# A nanobody against a bacterial polyketide cyclase

An arginine projects from a strand of this bacterial polyketide cyclase into the nanobody's binding site, offering a positive charge beside an exposed leucine. Nearby, a helix presents histidine, glutamate and phenylalanine, so charged and nonpolar surfaces lie close together.

Target sequence: MSSEDTRRVVQGFLDEVRSGRDPDAAGRYLAASVAAHQLESENPRTLTRSPANYAEHVREFQRLFGDFTLRVDELLVDGDRAYARWTQFGRHLAEMDGYPPSGAPVALIDSACYRVENGKIVEYWIQADRMGLAPQLRAR

Starting nanobody: EVQLVESGGGLVQPGRSLTLSCAASGFPFSIYEMGWYRQAPGKQRELVAAIIGSKTAYADSVKGRFTISRDNAKNSIYLQMNSLRPEDTALYYCAAHNDNGVFYYWGQGTQVTVSS

Predicted structure:
Amino acid sequence: MSSEDTRRVVQGFLDEVRSGRDPDAAGRYLAASVAAHQLESENPRTLTRSPANYAEHVREFQRLFGDFTLRVDELLVDGDRAYARWTQFGRHLAEMDGYPPSGAPVALIDSACYRVENGKIVEYWIQADRMGLAPQLRAR
Amino acid sequence: EVQLVESGGGLVQPGRSLTLSCAASGFPFSIYEMGWYRQAPGKQRELVAAIIGSKTAYADSVKGRFTISRDNAKNSIYLQMNSLRPEDTALYYCAAHNDNGVFYYWGQGTQVTVSS
Repeated sequence: MSSEDTRRVVQGFLDEVRSGRDPDAAGRYLAASVAAHQLESENPRTLTRSPANYAEHVREFQRLFGDFTLRVDELLVDGDRAYARWTQFGRHLAEMDGYPPSGAPVALIDSACYRVENGKIVEYWIQADRMGLAPQLRAR
Repeated sequence: EVQLVESGGGLVQPGRSLTLSCAASGFPFSIYEMGWYRQAPGKQRELVAAIIGSKTAYADSVKGRFTISRDNAKNSIYLQMNSLRPEDTALYYCAAHNDNGVFYYWGQGTQVTVSS
């Protein structure tokens, strides 16, 4: 897999699907079965994603944060791997961590490494800045 | 309103079994990671078992004795606890974790006491 092909797949996925623009386009970029490594040092785990399951997760972000925007801050590619870092800008629209929705703007920084095979994402490792989000849920 | 309501705790003798239940509402249950955590007096809260989709994870101390299961139709998870030991004594919490990585919902807990 060339770096150019890897970049095209991951950039398209972030711009079209993870952005919330068209969650139902997930099958264009994700394999039928994707290994998704959720990186938390106190509770690391891997789950299986499908295009349909991933679309549901994006819609859940829309329920929680509204019609958010997503800015890709970094995209680095080497062969079949891509590292991405992005910032999501939304609002606090649902109960989170016991705090009722405040309507306040919130920002969430995520990063992930993607592995691409045969033109599709087959595996990724994702981290979220949970400590950066938590104080914003308490802000008034 | 998000609610996680645990039940099934109690006092049991060593070697016996208990089943804990957690009923959930107020969020899209099927796409959240669900789990059981416990906190003994004077100790930090620790993961006991977690489930997302069909995949499960267990703390080493409970592996082979405890089984987590999930019923999406009833918005519920369960913890089957076999061969209970005094060191399993703790307040057991149901938790829901947003699998996009950012926060937890917690229940109020149910007490399990294992003593002769």

All structures and binding effects here are computed predictions, not experimental measurements. Residues are numbered sequentially along each chain, without an antibody numbering scheme. Each variant is compared with the baseline, the best design up to that point.

## CDR3 against the helix

The first variant changes asparagine 98 to leucine in CDR3, and relative to the starting baseline, predicted binding improves. The asparagine only grazes the target's Glu60, Phe61 and Leu64, whereas leucine settles against Glu60 and Phe61. A hydrocarbon side chain probably suits this partly nonpolar face better than an amide does. Nearby hydrogen bonds rearrange, with the target's His57 gaining one to the backbone of the binder's Ile31 and losing one to its Asp99. Leu98 is carried forward.

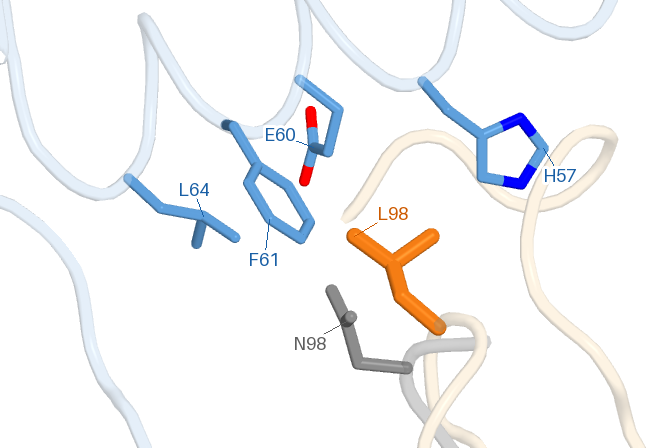
Asparagine 98 to leucine, with the old side chain in gray, the new one in orange, and the target's His57, Glu60, Phe61 and Leu64 in blue. Here and below, any dashes link polar atoms that lie close in one sampled model; the text goes by what most predictions agree on, which may be fewer bonds.

Next to this baseline, the leucine 98 to tryptophan variant is predicted to bind about equally well. The indole keeps leucine's contacts, extends to the target's His57 and Leu64, and hydrogen-bonds to His57. The position apparently has room for a large ring, but leucine may already supply most of the useful packing. Leucine stays.

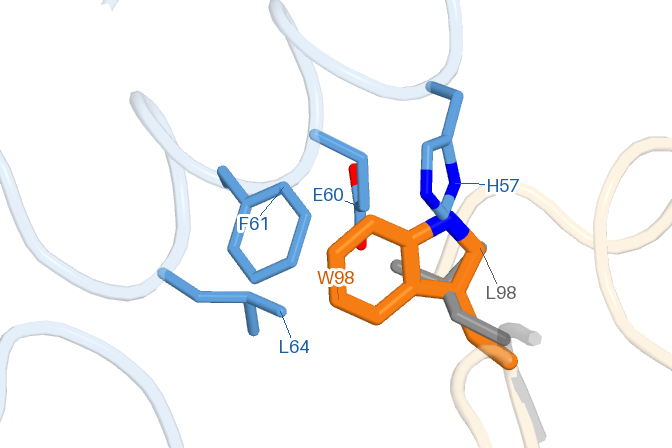
Leucine 98 to tryptophan, beside the target's His57, Glu60, Phe61 and Leu64.

## The strand face and the far end of CDR3

If glutamate 33 to tyrosine, in CDR1, is tested, it is expected to come out behind the baseline. Glutamate lies against the target's Arg45 and forms a salt bridge with it. Tyrosine instead rests on the target's Leu47 and hydrogen-bonds to Arg49. These particular contacts seem not to repay the lost charge pair, and the change is dropped.

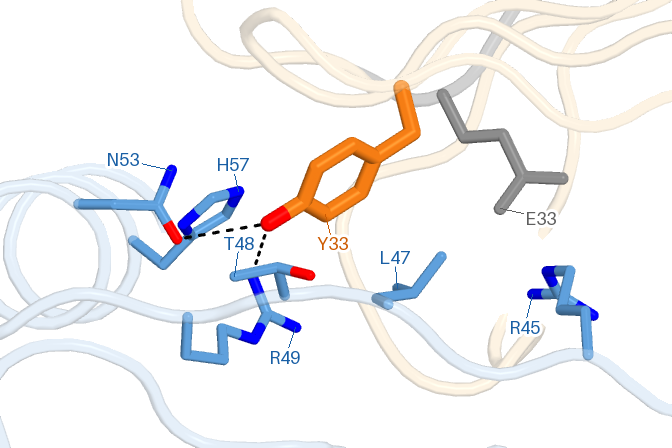
Glutamate 33 to tyrosine, with the target's Arg45, Leu47 and Arg49.

A binder with both valine 102 to isoleucine and tyrosine 104 to arginine, in CDR3, is a weaker predicted hit than the baseline. Residue 102 shifts from the target's Arg130 to Ala128. At 104, hydrogen bonds to the target's Glu40 and Asp97 give way to a salt bridge with Glu42, but the new arginine also sits close to Arg130. Repulsion there may contribute, although this variant cannot separate the changes. Neither is kept.

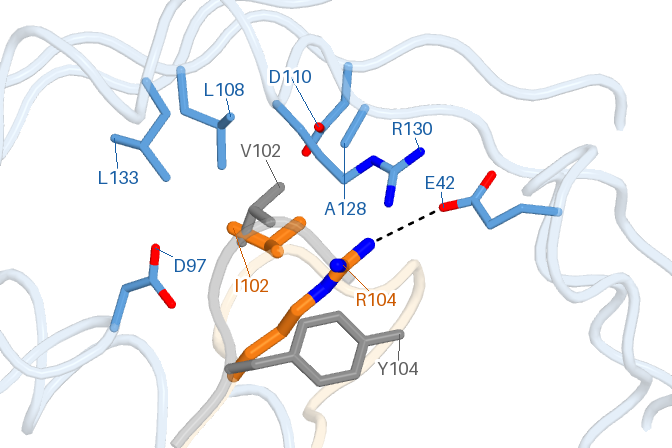
Valine 102 to isoleucine and tyrosine 104 to arginine, near the target's Glu42, Asp97, Ala128 and Arg130.

## CDR1 and CDR2, from helix to strand

Given tyrosine 32 to phenylalanine in CDR1, the variant is expected to fall far short of the baseline. Tyrosine both leans on the target's Glu60 and hydrogen-bonds to it. With phenylalanine the complex cannot be modelled reliably, so there are no new contacts to interpret. Only the hydroxyl has been removed, which suggests that its hydrogen bond matters. Tyr32 stays.

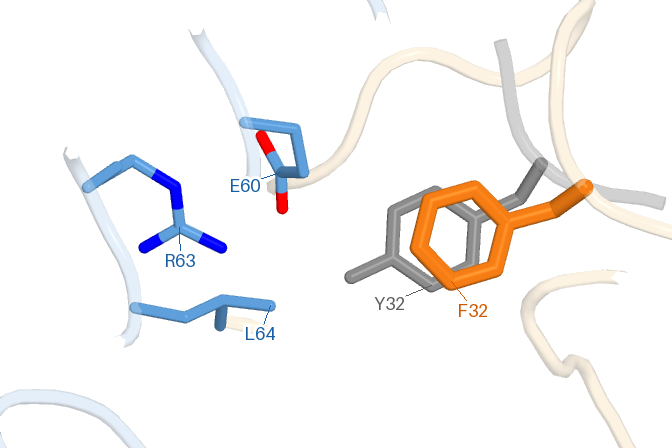
Tyrosine 32 to phenylalanine, with the target's Glu60, Arg63 and Leu64.

The isoleucine 52 to aspartate variant, in CDR2, is predicted to bind the target better. Isoleucine touches the target's Leu47, and aspartate preserves that contact while adding a salt bridge to Arg49. That arginine already pairs with the binder's Asp99, but its broad guanidinium group can serve more than one carboxylate, which plausibly explains the gain. Asp52 joins the baseline.

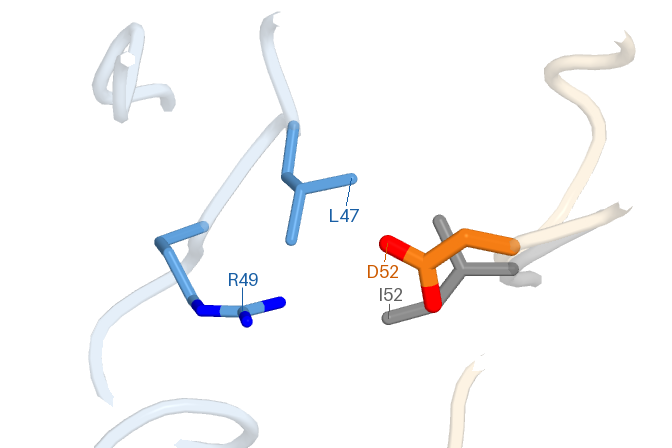
Isoleucine 52 to aspartate, beside the target's Leu47 and Arg49.

With glycine 26 to aspartate in CDR1, predicted binding deteriorates sharply. Glycine only brushes the target's Arg63, and aspartate finds no stable partner. Elsewhere, the binder's Ile31 loses its backbone hydrogen bond to His57 and its Tyr105 loses packing against Glu95, while its Phe103 picks up Phe65. These shifts do not readily explain so large a loss, though the loop may need glycine's backbone freedom. Glycine is retained.

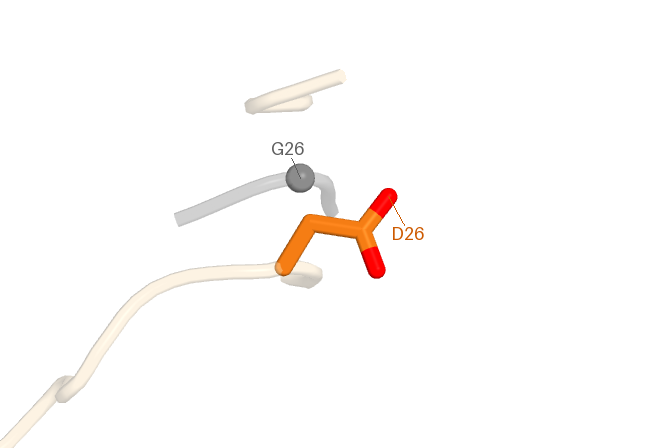
Glycine 26 to aspartate, with no target residue near enough to be drawn.

Compared with the baseline, the lysine 55 to serine variant in CDR2 is modelled as binding better. Lysine hydrogen-bonds to the backbone of the target's Thr46. Serine bonds to the backbone of Thr48 instead and nestles against Leu47 and Thr48, so a short side chain may let the loop sit closer to the strand. The binder's own Leu47, in the framework, now meets the target's Asn43 and Arg45, and the binder's Asn100 gains a hydrogen bond to Asp110. Ser55 is kept.

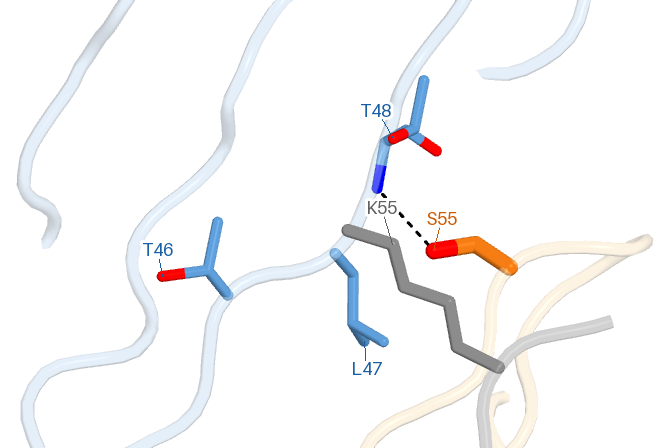
Lysine 55 to serine, along the target's Thr46, Leu47 and Thr48.

## Around the target's Arg49 and His57

Tested together, aspartate 99 to histidine and glycine 101 to isoleucine, both in CDR3, are expected to come out behind the baseline. Histidine still touches the target's Arg49 but gives up the salt bridge, along with hydrogen bonds to Gln38 and Tyr124. Isoleucine reaches the target's Phe61 and Leu64, whereas glycine makes little contact with anything. The lost polar network may outweigh the added packing, but neither change is seen alone. Both are discarded.

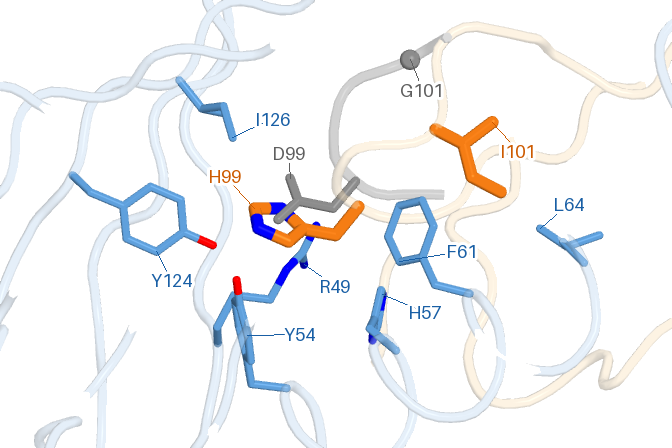
Aspartate 99 to histidine and glycine 101 to isoleucine, with the target's Arg49, Phe61, Leu64 and Tyr124.

A binder with aspartate 52 to tryptophan in CDR2 and tyrosine 104 to glutamate in CDR3 is a far weaker predicted hit. Tryptophan lies on the target's Leu47 and cannot form the salt bridge to Arg49. Glutamate loses tyrosine's hydrogen bond to the target's Glu40, making a backbone bond to Asp97 instead. Either the missing charge pair or an acid placed in acidic surroundings could be responsible. The baseline stands.

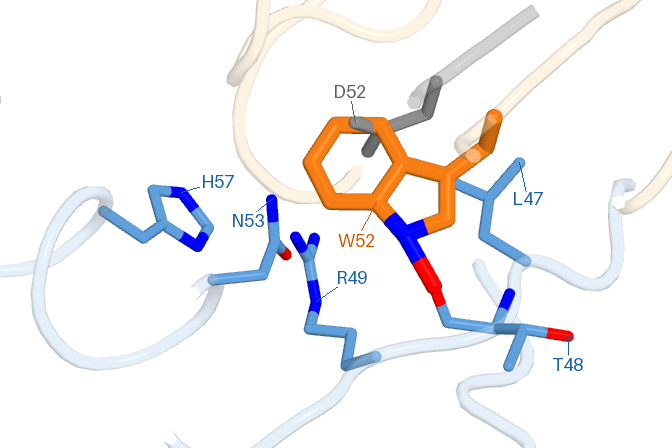
Aspartate 52 to tryptophan, near the target's Leu47, Arg49, Asn53 and His57.

Given isoleucine 31 to valine in CDR1, the variant is expected to surpass the baseline. Valine keeps the packing against the target's Glu56 and Glu60 and the backbone hydrogen bond to His57, and now also rests against His57. The binder's Asp52 gains hydrogen bonds to Asn53 and His57, and the backbone of its Asp99 gains one to His57. Trimming a carbon seems to let neighbouring loops seat more snugly on the helix. Val31 is carried forward.

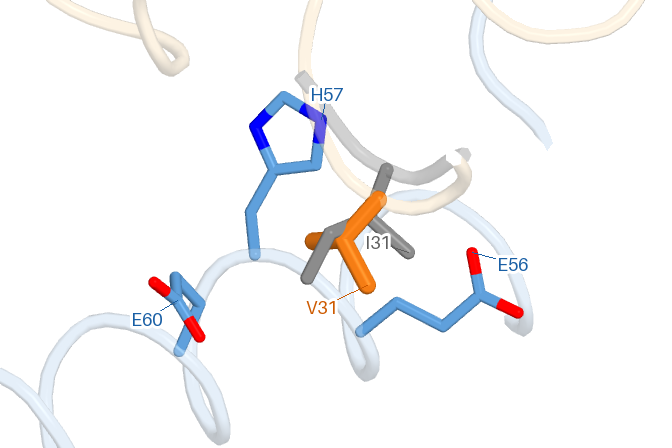
Isoleucine 31 to valine, against the target's Glu56, His57 and Glu60.

## Along the strand bearing Arg45 and Leu47

The glutamate 33 to lysine variant in CDR1 is predicted to bind far worse. In the baseline, glutamate touches the target's Arg45 and Leu47 and pairs with the arginine's charge. With lysine, no dependable binding geometry emerges. A positive charge near the target's Arg45 and Arg49 is a likely cause, and the change is rejected.

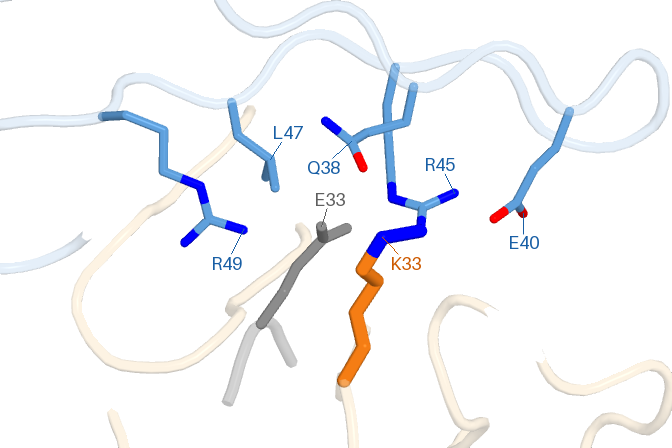
Glutamate 33 to lysine, with the target's Arg45, Leu47 and Arg49.

For serine 55 to tyrosine in CDR2 with phenylalanine 103 to leucine in CDR3, computed binding deteriorates greatly. Tyrosine trades serine's hold on the target's Thr48 for contacts with Thr46 and Leu47. Phenylalanine spans the target's Leu64, Met96 and Leu133, while leucine reaches only Met96. The binder's Asp52 and Asp99 also lose hydrogen bonds. Crowding at the strand and an underfilled hydrophobic patch are both plausible causes, and neither change is kept.

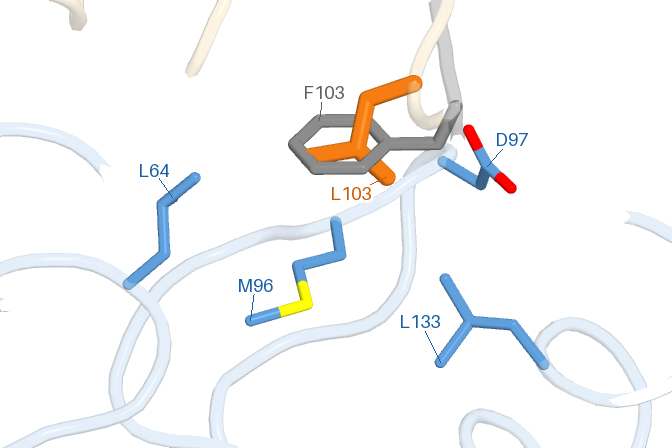
Phenylalanine 103 to leucine, among the target's Leu64, Met96, Asp97 and Leu133.

Next to the baseline, the variant combining glutamate 33 to isoleucine in CDR1 with alanine 50 to valine in CDR2 is predicted to bind better. Isoleucine gives up the salt bridge to the target's Arg45 and lies against Leu47 and His57. Valine presses on the same leucine, which alanine hardly reaches. Meanwhile the binder's framework Tyr37 gains a hydrogen bond to Arg45. The salt bridge thus appears dispensable when compact nonpolar side chains cover the leucine and the arginine finds another partner. The credit belongs to the pair, and both enter the baseline.

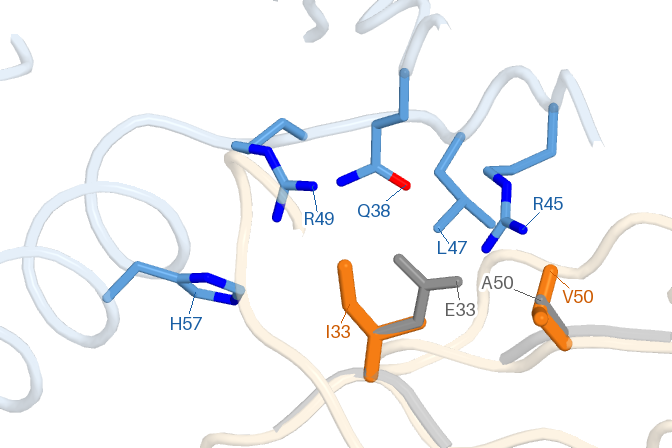
Glutamate 33 to isoleucine and alanine 50 to valine, around the target's Arg45, Leu47 and His57.

## The tip of CDR3 on the sheet

If asparagine 100 to arginine, in CDR3, is tested, it is expected to trail the baseline. Asparagine fits among the target's Phe61, Asp110, Ile126 and Ala128, hydrogen-bonding to Asp110. Arginine makes a salt bridge with Asp110 and a hydrogen bond to Gln88, but leaves Ile126 and Ala128 and approaches the target's Arg18. Repulsion and poorer fit may more than cancel the new charge pair. Asn100 stays.

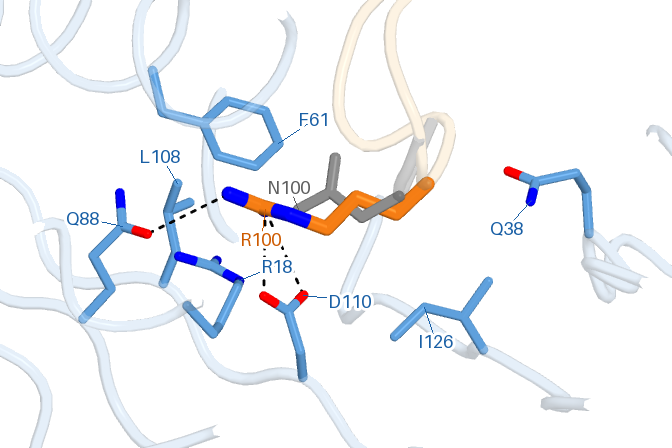
Asparagine 100 to arginine, with the target's Arg18, Phe61, Gln88 and Asp110.

A binder with valine 102 to isoleucine alone is predicted to be a comparable hit to the baseline. Both side chains contact the target's Leu108, Ala128 and Leu133, so the extra carbon seems to add little, and valine stays. This points to arginine at 104 as the likelier problem in the earlier paired variant, although the baseline has changed since then.

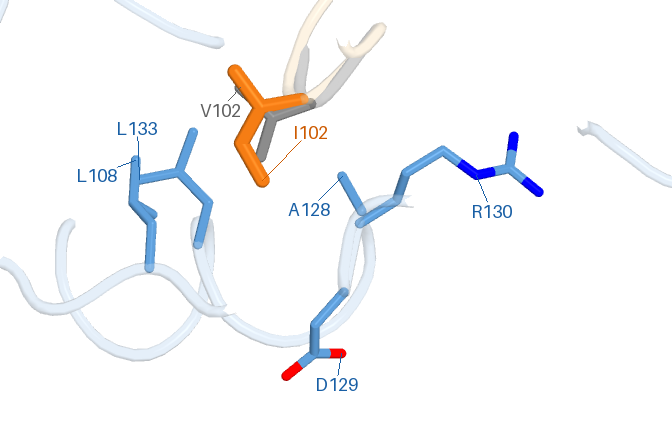
Valine 102 to isoleucine, beside the target's Leu108, Ala128 and Leu133.

## The whole interface

The best design carries Val31, Ile33, Val50, Asp52, Ser55 and Leu98. It is predicted to bind far better than the starting nanobody, and its interface is modelled with confidence.

Final sequence: EVQLVESGGGLVQPGRSLTLSCAASGFPFSVYIMGWYRQAPGKQRELVAVIDGSSTAYADSVKGRFTISRDNAKNSIYLQMNSLRPEDTALYYCAAHLDNGVFYYWGQGTQVTVSS

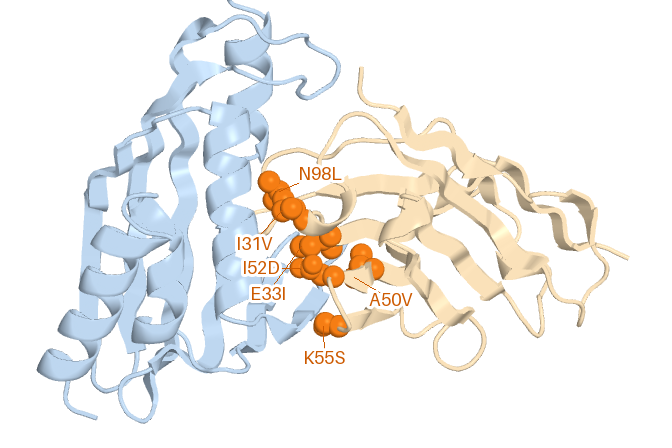
The final complex, with the target in pale blue, the binder in pale orange and the side chains that differ from the start as orange spheres.

The predictions favor a binder that meets the target's Arg49 with aspartates at 52 and 99, covers the target's Leu47 with compact nonpolar residues at 33 and 50, and offers the strand backbone a small hydrogen-bonding residue at 55. Against the helix, they favor valine at 31, a tyrosine hydroxyl at 32 for the target's Glu60, and a hydrophobic residue at 98, where leucine is enough. Further along CDR3, the preferred design keeps a modest polar residue at 100, valine or isoleucine at 102, and aromatic rings at 103 and 104. The evidence for 50, 99, 103 and 104, and for isoleucine at 33, comes only from paired changes.

The predictions disfavor positive charge near the target's arginines, an aspartate in place of the binder's Gly26, and a bulky ring at 33 and possibly at 52 or 55. A new salt bridge appears to help when it preserves the existing packing and brings no like charges together.